Side-chain changes in a minibinder against RimM

The target is RimM, a bacterial maturation factor for the small ribosomal subunit. Its sequence is: MLVVGRIGKPHGIRGEVTVEVRTDEPETRFAPGSVLRTEPGANVPAHPGAYRVPGELTVEAARWHQGRVLLVTFEGVLDRNVAEALRGTLVGVDRADVAPPTDPEEFHDHQLVGLAVVTSAGERLGEIARIDHAPAADLLVLRRPGRRDVLIPFVQAIVPEIDLAGGRVVVDPPGGLLDL

The binder is a helical miniprotein of 94 residues, starting from: SRRGLRRFRRALLRVLFGDSTPEAQEELKRQAKRLFGLRMNEEKIEVFVERAKAAAKSDEGMEYMYAEFLALMTPEERRVMLEALREAKRRRDQ

Folding the sequences together gives this model.
């Protein structure tokens, strides 16, 4: 298990907990819907009849408090007593389940301009016209015959494969992106 | 939460409809922090507000706003933003 955090003390009465971050990518690891494996932390006494920490916890919400403290709500953790029972628990991911993100720094713009853009089903959508390095994200600009250009976020979830030798970029766009 | 999404949509539409007072911008900033707090630092929240102002003015602005922040949003947040952008476009095109 690759440890991404350690659960700290409860925050408030509704089941939020502090999390001591042990990953360089907390936004990815604690995104809503993330499923994290649990392992016992240091020396929490076993207590018969106490809340039993599940083998996995699902992140319902996460937020920064005062810019420095990670607060996490886990599904099914609805009050302070359950939150206190989680204190000291290590949370993590399996190393086999961690896919490397698509890294725009692996590619120069000139390598990508002119590549065909295809769906995972093989439909050709058009070609890369340019890369836009916008303030919040890098965007592939897809030029389509007879249609408006489309801005495609250059991230692995949306651009799972770049095949320079084959001259193509594979995209998996969420609904609405191609017709906005 | 459903209430949080409704507040965000309302705040977003105020800016998208071009009634972008300092109060409306600050409210959008607050609602974006509430929903996106771990996915957007303060600098990205400021960019988000500026993109909403640009989206009020043009289709290009709308496309940048959606695409630039798409990867930082849950599917439900993406749906809310797309619907708001389309509604603002319909109103502008009347």
């Amino acid at each position: 298990m690759l440890v991404v955090g350690r659960i700290g003390k409860p925050h408030g009465i509704r089941g939020e907990v502090t999390v001591e971050v042990r990953t360089d990518e907390p936004e990815t690891r604690f995104a809503p819907g993330s499923v994290l494996r649990t392992e016992p932390g240091a020396n929490v006494p076993a207590h018969p009849g106490a809340y039993r920490v599940p083998g996995e916890l699902t992140v319902e919400a996460a937020r920064w408090h005062q810019g420095r403290v990670l607060l996490v709500t886990f599904e099914g953790v609805l009050d302070r007593n359950v939150a206190e029972a989680l204190r000291g628990t290590l949370v993590g991911v399996d190393r086999a389940d961690v896919a490397p993100p698509t890294d725009p720094e692996e590619f120069h713009d000139h390598q990508l301009v002119g590549l065909a853009v295809v769906t995972s089903a093989g439909e050709r959508l058009g070609e890369i016209a340019r890369i836009d390095h916008a303030p919040a994200a890098d965007l592939l600009v897809l030029r389509r015959p007879g249609r408006r250009d489309v801005l495609i976020p250059f991230v692995q979830a949306i651009v799972p494969e770049i095949d320079l030798a084959g001259g193509r970029v594979v995209v998996d766009p969420p609904g609405g992106l191609l017709d906005l | 939460s459903r209430r949080g999404l409704r507040r965000f949509r309302r705040a977003l539409l105020r800016v998208l409809f071009g009634d972008s007072t300092p109060e409306a911008q600050e409210e959008l900033k607050r609602q974006a922090k509430r929903l996106f707090g771990l996915r957007m630092n303060e600098e990205k929240i400021e960019v988000f507000v500026e993109r909403a102002k640009a989206a009020a003015k043009s289709d290009e602005g709308m496309e940048y706003m959606y695409a630039e922040f798409l990867a930082l949003m849950t599917p439900e947040e993406r749906r809310v933003m797309l619907e708001a952008l389309r509604e603002a476009k319909r109103r502008r095109d009347q």

The site on RimM combines strand residues, including Asp132, Leu139, Leu151 and Pro153, with loops at Pro135–Ala136 and Pro174–Leu180. It is largely nonpolar, with charges at Asp132, Arg148 and Asp179, and the binder meets it mainly through helix 4. Below, residues numbered above 94 are RimM's, and the rest are the binder's unless I say otherwise.

Every structure and every effect on binding here is computed, not measured. Each trial is compared with the parent, the best design up to that point.

1. The Y64R+A71T variant is predicted to be far better able to bind RimM. Tyr64 hydrogen-bonds to Asp132 and lies against Leu139 and Leu151; arginine makes a salt bridge to that carboxylate and keeps the Leu151 contact. Just past helix 4, Thr71 reaches Pro153 as well as the Val155 that alanine touches. Tyr66 also trades Leu180 for Gly176 and a hydrogen bond to the Gly175 backbone. Charge pairing and fuller packing plausibly both help, though I can't separate them. Both changes carry forward.

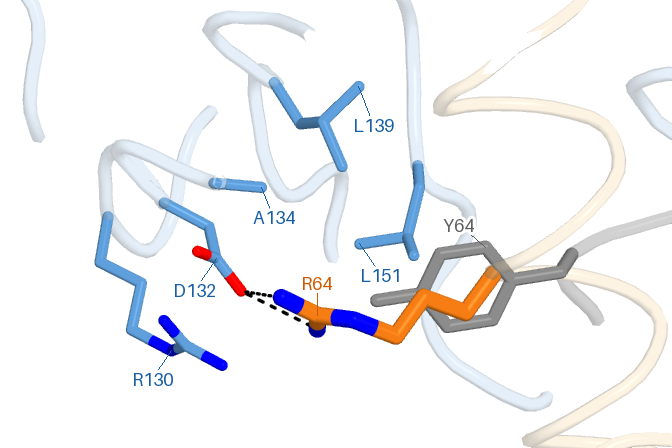
Y64R near RimM Asp132, Leu139 and Leu151, with the old side chain gray, the new one orange and target residues blue. The close-ups each come from a single predicted structure, whose polar contacts are dashed; the text counts only contacts that most of the models share.

2. Under E68Y+L82F, predicted binding is far worse. In the parent, Glu68 on helix 4 rests against Ala134 and Ala136 and hydrogen-bonds to the Ala136 backbone, while Leu82 on helix 5 meets Gly176 and Leu180. The variant cannot be placed reliably, so there are no new contacts to read. I suspect that aromatic rings fit poorly so close to the target's main chain.

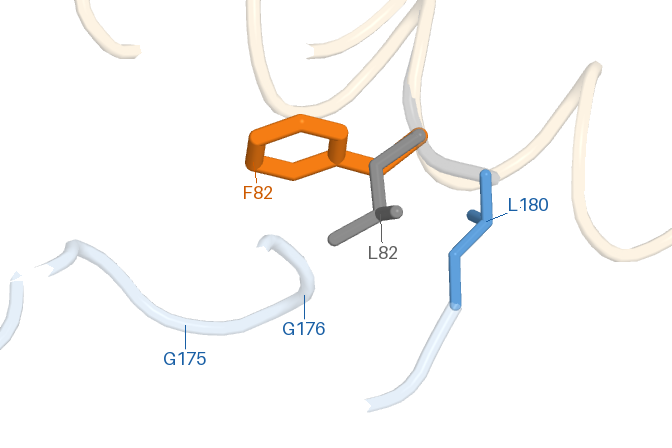
L82F, overlaid on the parent's pose, with RimM Gly175, Gly176 and Leu180.

3. Adding E63Q+R79K is expected to make binding tighter. Glu63 on helix 4 forms a salt bridge with Arg148. Glutamine gives that up, but hydrogen-bonds to the backbones of Leu151 and Leu177 and adds packing against Val150 and Leu151. An amide can both donate and accept hydrogen bonds, which should suit exposed main chain. Position 79 on helix 5 has no lasting contact either way, so Gln63 is the likelier cause, though it is not tested alone. This variant becomes the parent.

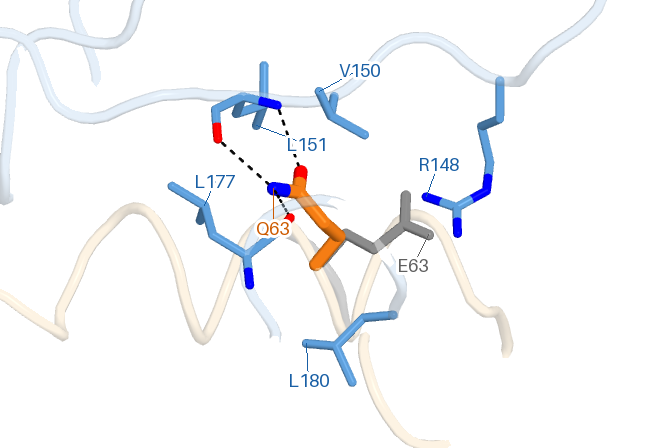
E63Q with RimM Arg148, Val150, Leu151, Leu177 and Leu180.

4. Here is the prediction for L38I+Y66I: binding is sharply down. On helix 2, Ile38 adds a contact with RimM's Pro26 and main-chain hydrogen bonds to RimM's Ala62 and Trp64. Ile66 on helix 4, however, keeps only Leu180, losing tyrosine's hydrogen bond to Gly175 and its cover of Gly176 and Leu177. Gln63 also lets go of Val150 and Leu151. The losses along helix 4 seem to outweigh the gains on helix 2.

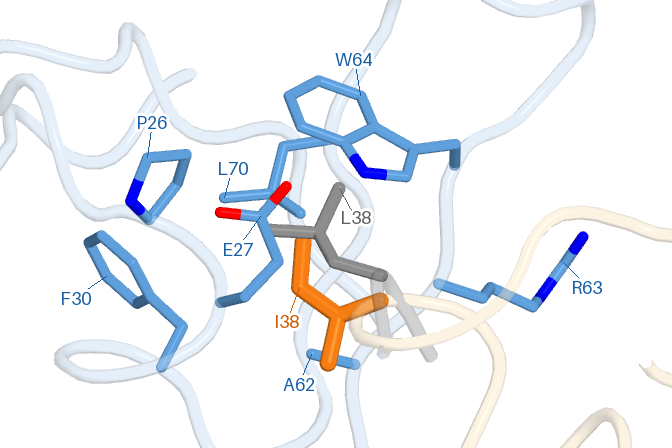
L38I with RimM's Pro26, Ala62, Trp64 and Leu70.

5. I'd call R39T+K44L a predicted winner for binding. Arg39 on helix 2 touches RimM's Pro32, whereas threonine has no persistent partner. On helix 3, Lys44 meets only Ala136, and leucine covers Pro135 too. A nonpolar side chain is a sensible match for that loop, but the binder also shifts and Leu38 leaves RimM's Ala62 and Trp64, so the benefit may not be purely local. Both changes join the parent.

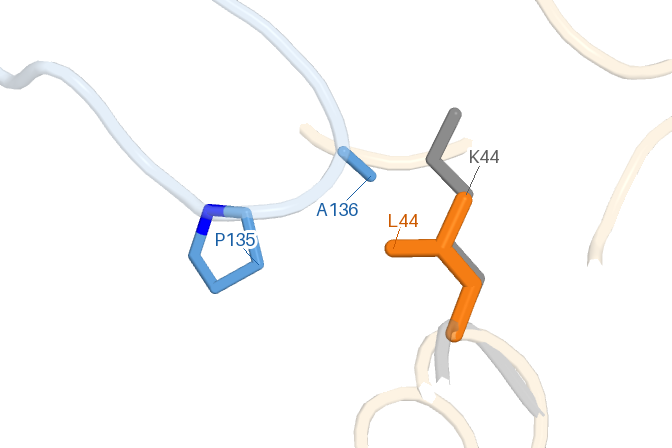
K44L with RimM Pro135 and Ala136.

6. Modelled in complex with RimM, L70G+L72F is seemingly a weaker binder. Leu70, at the end of helix 4, sits against Pro153 and Pro174, and glycine loses both. In the following loop, Phe72 firms up leucine's glancing contact with Ala136, and the binder moves. That is probably a poor exchange for a well-packed leucine, especially as glycine tends to loosen helices.

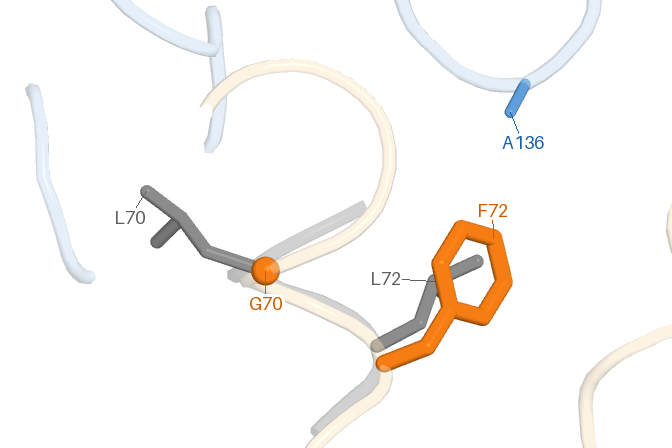
L70G+L72F with RimM Ala136.

7. The A67V+M73F variant is predicted to be far less able to bind. Ala67 faces Leu151 and Pro153 from the middle of helix 4. Valine adds Ile152 and Leu177, but the binder shifts: Gln63 loses its hydrogen bond to Leu177, Tyr66 comes off that residue, and Thr71 leaves Pro153. Loop position 73 has no stable contact before or after. My reading is that valine's extra bulk props the helix out of place.

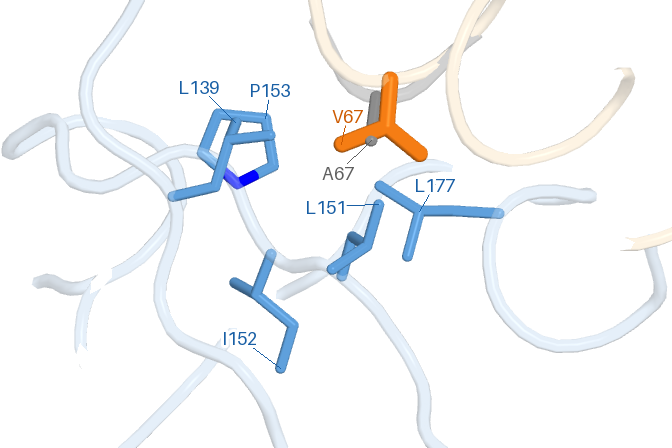
A67V with RimM Leu151, Ile152, Pro153 and Leu177.

8. Under L72F+R78E, computed binding is worse. Phe72 again settles against Ala136, which leucine only grazes, and Glu78 on helix 5 brushes Pro174 where arginine has no regular partner. Meanwhile the binder repositions, and Gln63 loses both its packing and its hydrogen bond at Leu151. Small gains at the rim appear to cost a more useful central contact.

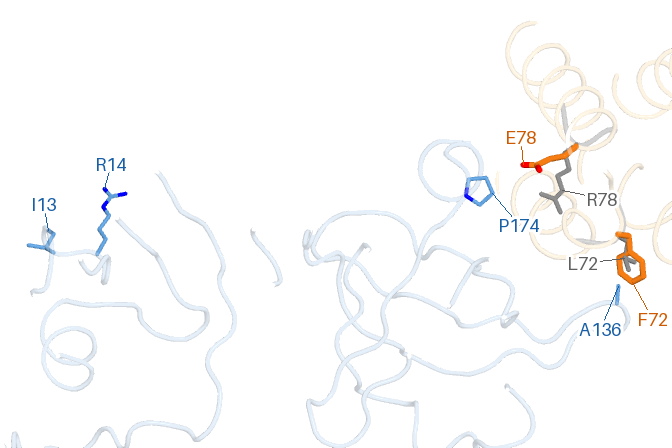
L72F+R78E with RimM's Ile13, Arg14, Ala136 and Pro174.

9. Adding E68T+L82M is expected to make binding much weaker. Met82 keeps leucine's contacts with Gly176 and Leu180. Thr68 loses glutamate's backbone hydrogen bond and only skims Ala136 and Leu139. As the binder moves, Leu44 and Phe69 come off Ala136, and Val47 comes off Pro135. This suggests that Glu68 holds that RimM loop against several binder residues at once.

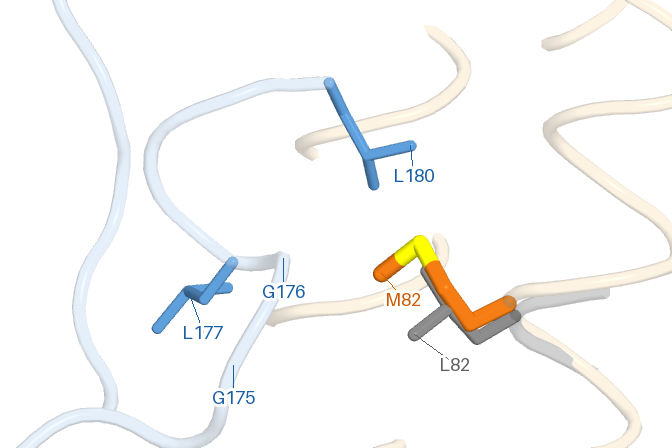
L82M with RimM Gly176, Leu177 and Leu180.

10. The prediction for E60P+F69R is that binding falls steeply. In the parent's helix 4, Glu60 lies against Arg148 and Phe69 against Ala136; the variant gives no trustworthy arrangement to compare. Proline could disturb the helix, and arginine puts a charge where a ring meets a nonpolar surface. Either might be responsible.

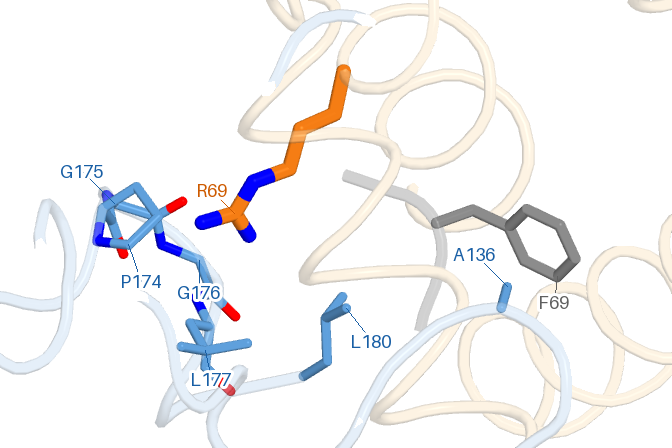
F69R, overlaid on the parent's pose, with RimM Ala136, Pro174 and Leu177.

11. I'd call A67V+L72Y a predicted loser by a wide margin. Tyr72 turns a faint contact with Ala136 into packing and a backbone hydrogen bond, and Val67 adds Leu139 and Leu177 to alanine's partners. Yet the binder shifts, the Gln63 hydrogen bond and Tyr66 packing at Leu177 are lost again, and Leu70 leaves Pro153. Seeing the same Leu177 losses in both valine variants strengthens the case that position 67 has little room.

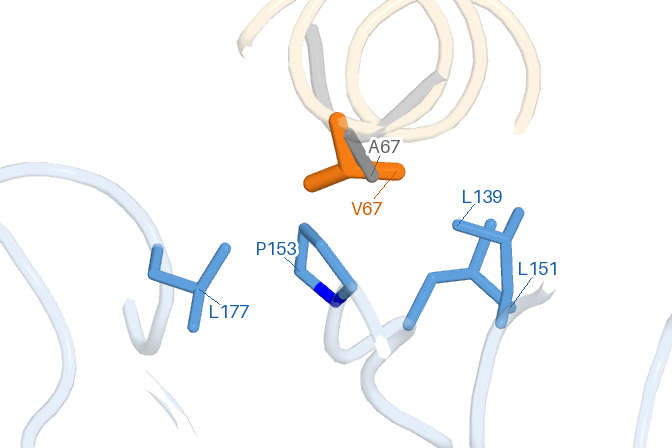
A67V with RimM Leu139, Leu151, Pro153 and Leu177.

12. As modelled, N41D+F69W looks a much weaker binder. Loop position 41 has no settled contact as either residue. Trp69 loses phenylalanine's contact with Ala136, and in the shifted complex so does Leu44, while Glu68 loses its hydrogen bond and Val47 leaves Pro135. The larger ring may not fit beside this loop, though an indirect effect of Asp41 is possible.

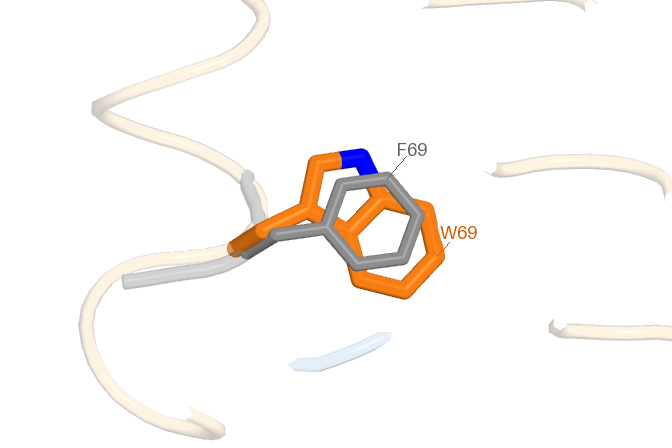
F69W, with no RimM residue near enough to be drawn.

13. E68V+T71Y is predicted to leave the binder far less able to engage RimM. Valine cannot make Glu68's side-chain hydrogen bond to Ala136, and tyrosine puts a large ring where Thr71 fits against Pro153 and Val155. No dependable complex emerges, so a lost anchor and crowding are only inferences from the parent.

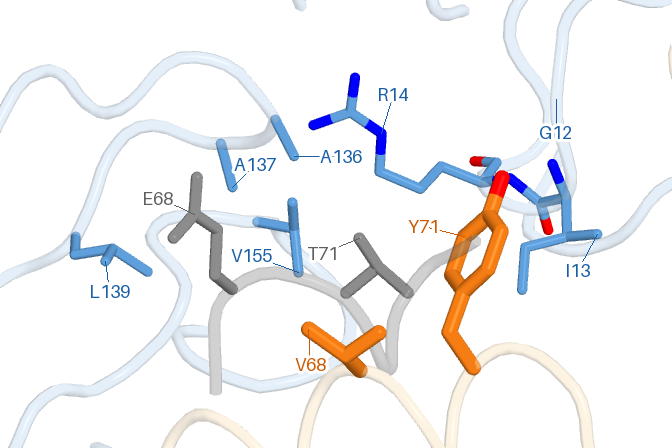
E68V+T71Y, overlaid on the parent's pose, with RimM Ala136, Leu139 and Val155.

14. Under L44P+E60Y, modelled binding is far worse. Pro44 gives up leucine's hold on Pro135 and Ala136, and may distort helix 3. Tyr60 lies against Leu151 instead of glutamate's partner Arg148, the binder shifts, and Thr71 loses Val155. The new aromatic contact apparently cannot make up for those losses.

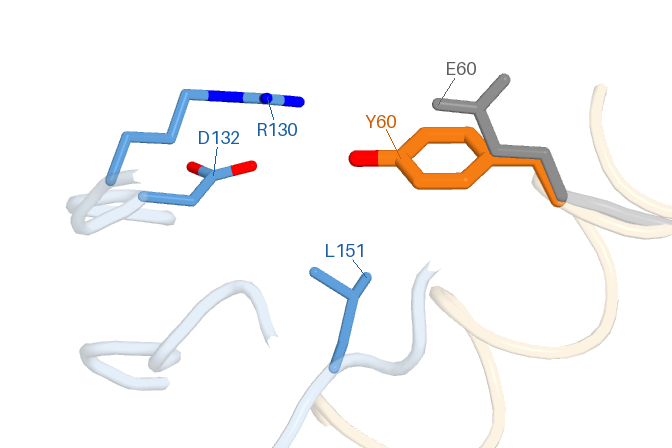
E60Y with RimM Arg130, Asp132 and Leu151.

15. Adding Q63F+Y66V is expected to weaken binding greatly. Phe63 meets Arg148, Asp179 and Leu180 but cannot supply glutamine's two hydrogen bonds. Val66 loses the bond to Gly175 and only brushes the loop that tyrosine covers. In the displaced binder, Met62 picks up Leu180, while Leu82 and Leu85 lose it and Leu70 leaves Pro153. Nonpolar side chains alone seem insufficient where the target offers backbone polar groups.

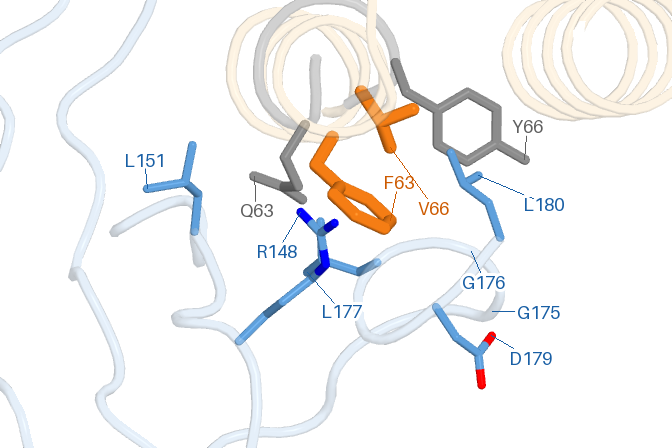
Q63F+Y66V with RimM Arg148, Leu151, Gly175, Asp179 and Leu180.

16. For Q63K+T71A, the prediction is that binding is far down. Lysine can donate hydrogen bonds but cannot accept them, so it is unlikely to copy glutamine's link between Leu151 and Leu177. Restoring Ala71 may also forfeit threonine's Pro153 contact. The variant's placement is too uncertain to confirm either idea.

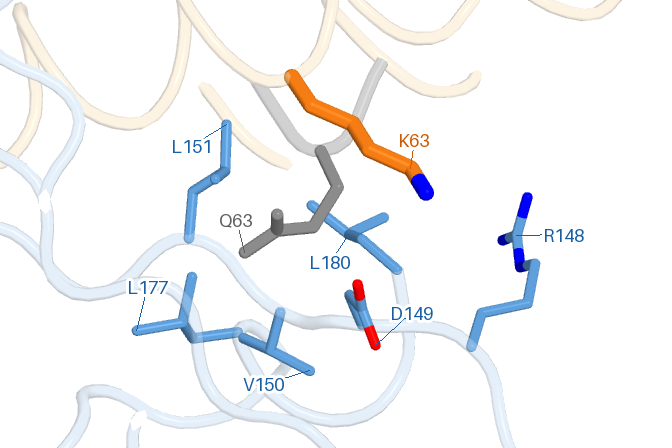
Q63K with RimM Arg148, Val150, Leu151 and Leu177.

17. I'd call E68D+M73V a heavy loser in predicted binding. Position 73 again has no consistent contact. Aspartate keeps glutamate's charge but is one methylene shorter; it loses the Ala136 hydrogen bond and merely grazes the loop. Leu72 gains Ala136, but Leu44 and Phe69 lose it and Val47 loses Pro135, much as with Thr68. Charge alone therefore seems inadequate without the reach.

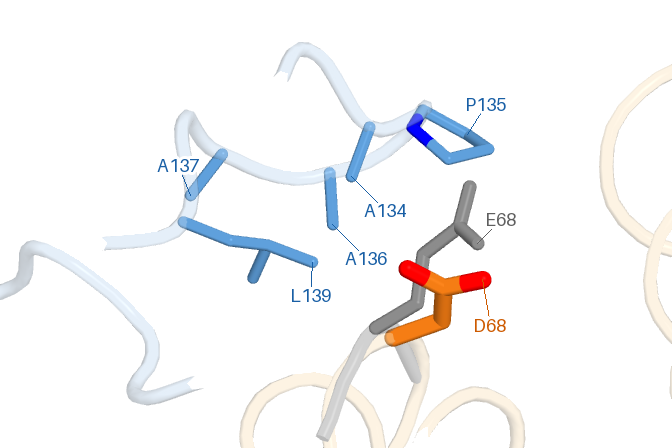
E68D with RimM Ala134, Pro135, Ala136 and Leu139.

The best design is the one from trial 5, which carries R39T+K44L+E63Q+Y64R+A71T+R79K and is predicted to bind far better than the start. Its sequence is: SRRGLRRFRRALLRVLFGDSTPEAQEELKRQAKRLFGLTMNEELIEVFVERAKAAAKSDEGMQRMYAEFLTLMTPEERKVMLEALREAKRRRDQ

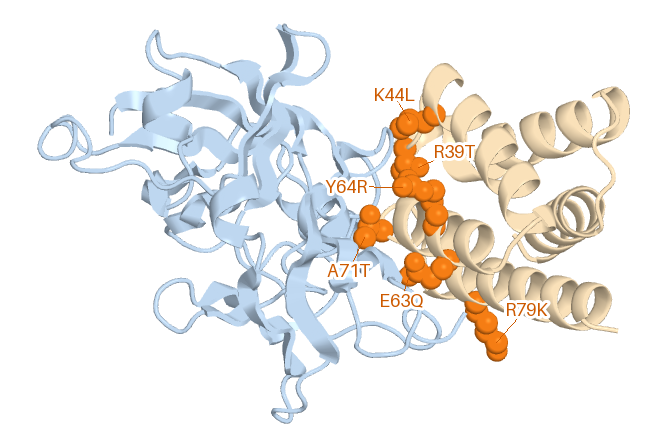
The whole final complex, with RimM pale blue, the binder pale orange and side chains that differ from the start as orange spheres.

The predictions favor a helix 4 that combines close nonpolar packing with well-placed polar groups. Arg64 pairs with Asp132, and three side chains hydrogen-bond to RimM's backbone: the Gln63 amide to Leu151 and Leu177, Tyr66 to Gly175, and the full-length Glu68 to Ala136. Around them, the preferred residues are a small alanine at 67, leucine at 70 and a compact threonine at 71. Leu44, Val47 and Phe69 give the Pro135–Ala136 loop a nonpolar surface, while on helix 5 Leu82 and Leu85 cover Leu180 and Arg86 pairs with Asp179.

Because the changes come in pairs, these individual preferences are inferred. With that caution, the predictions argue against adding bulk at 67, 69 or 72, replacing the hydrogen-bonding residues at 63, 66 or 68, and putting proline or glycine into the contacting helices. A new contact seems to be worth little if it unseats the ones helix 4 already makes.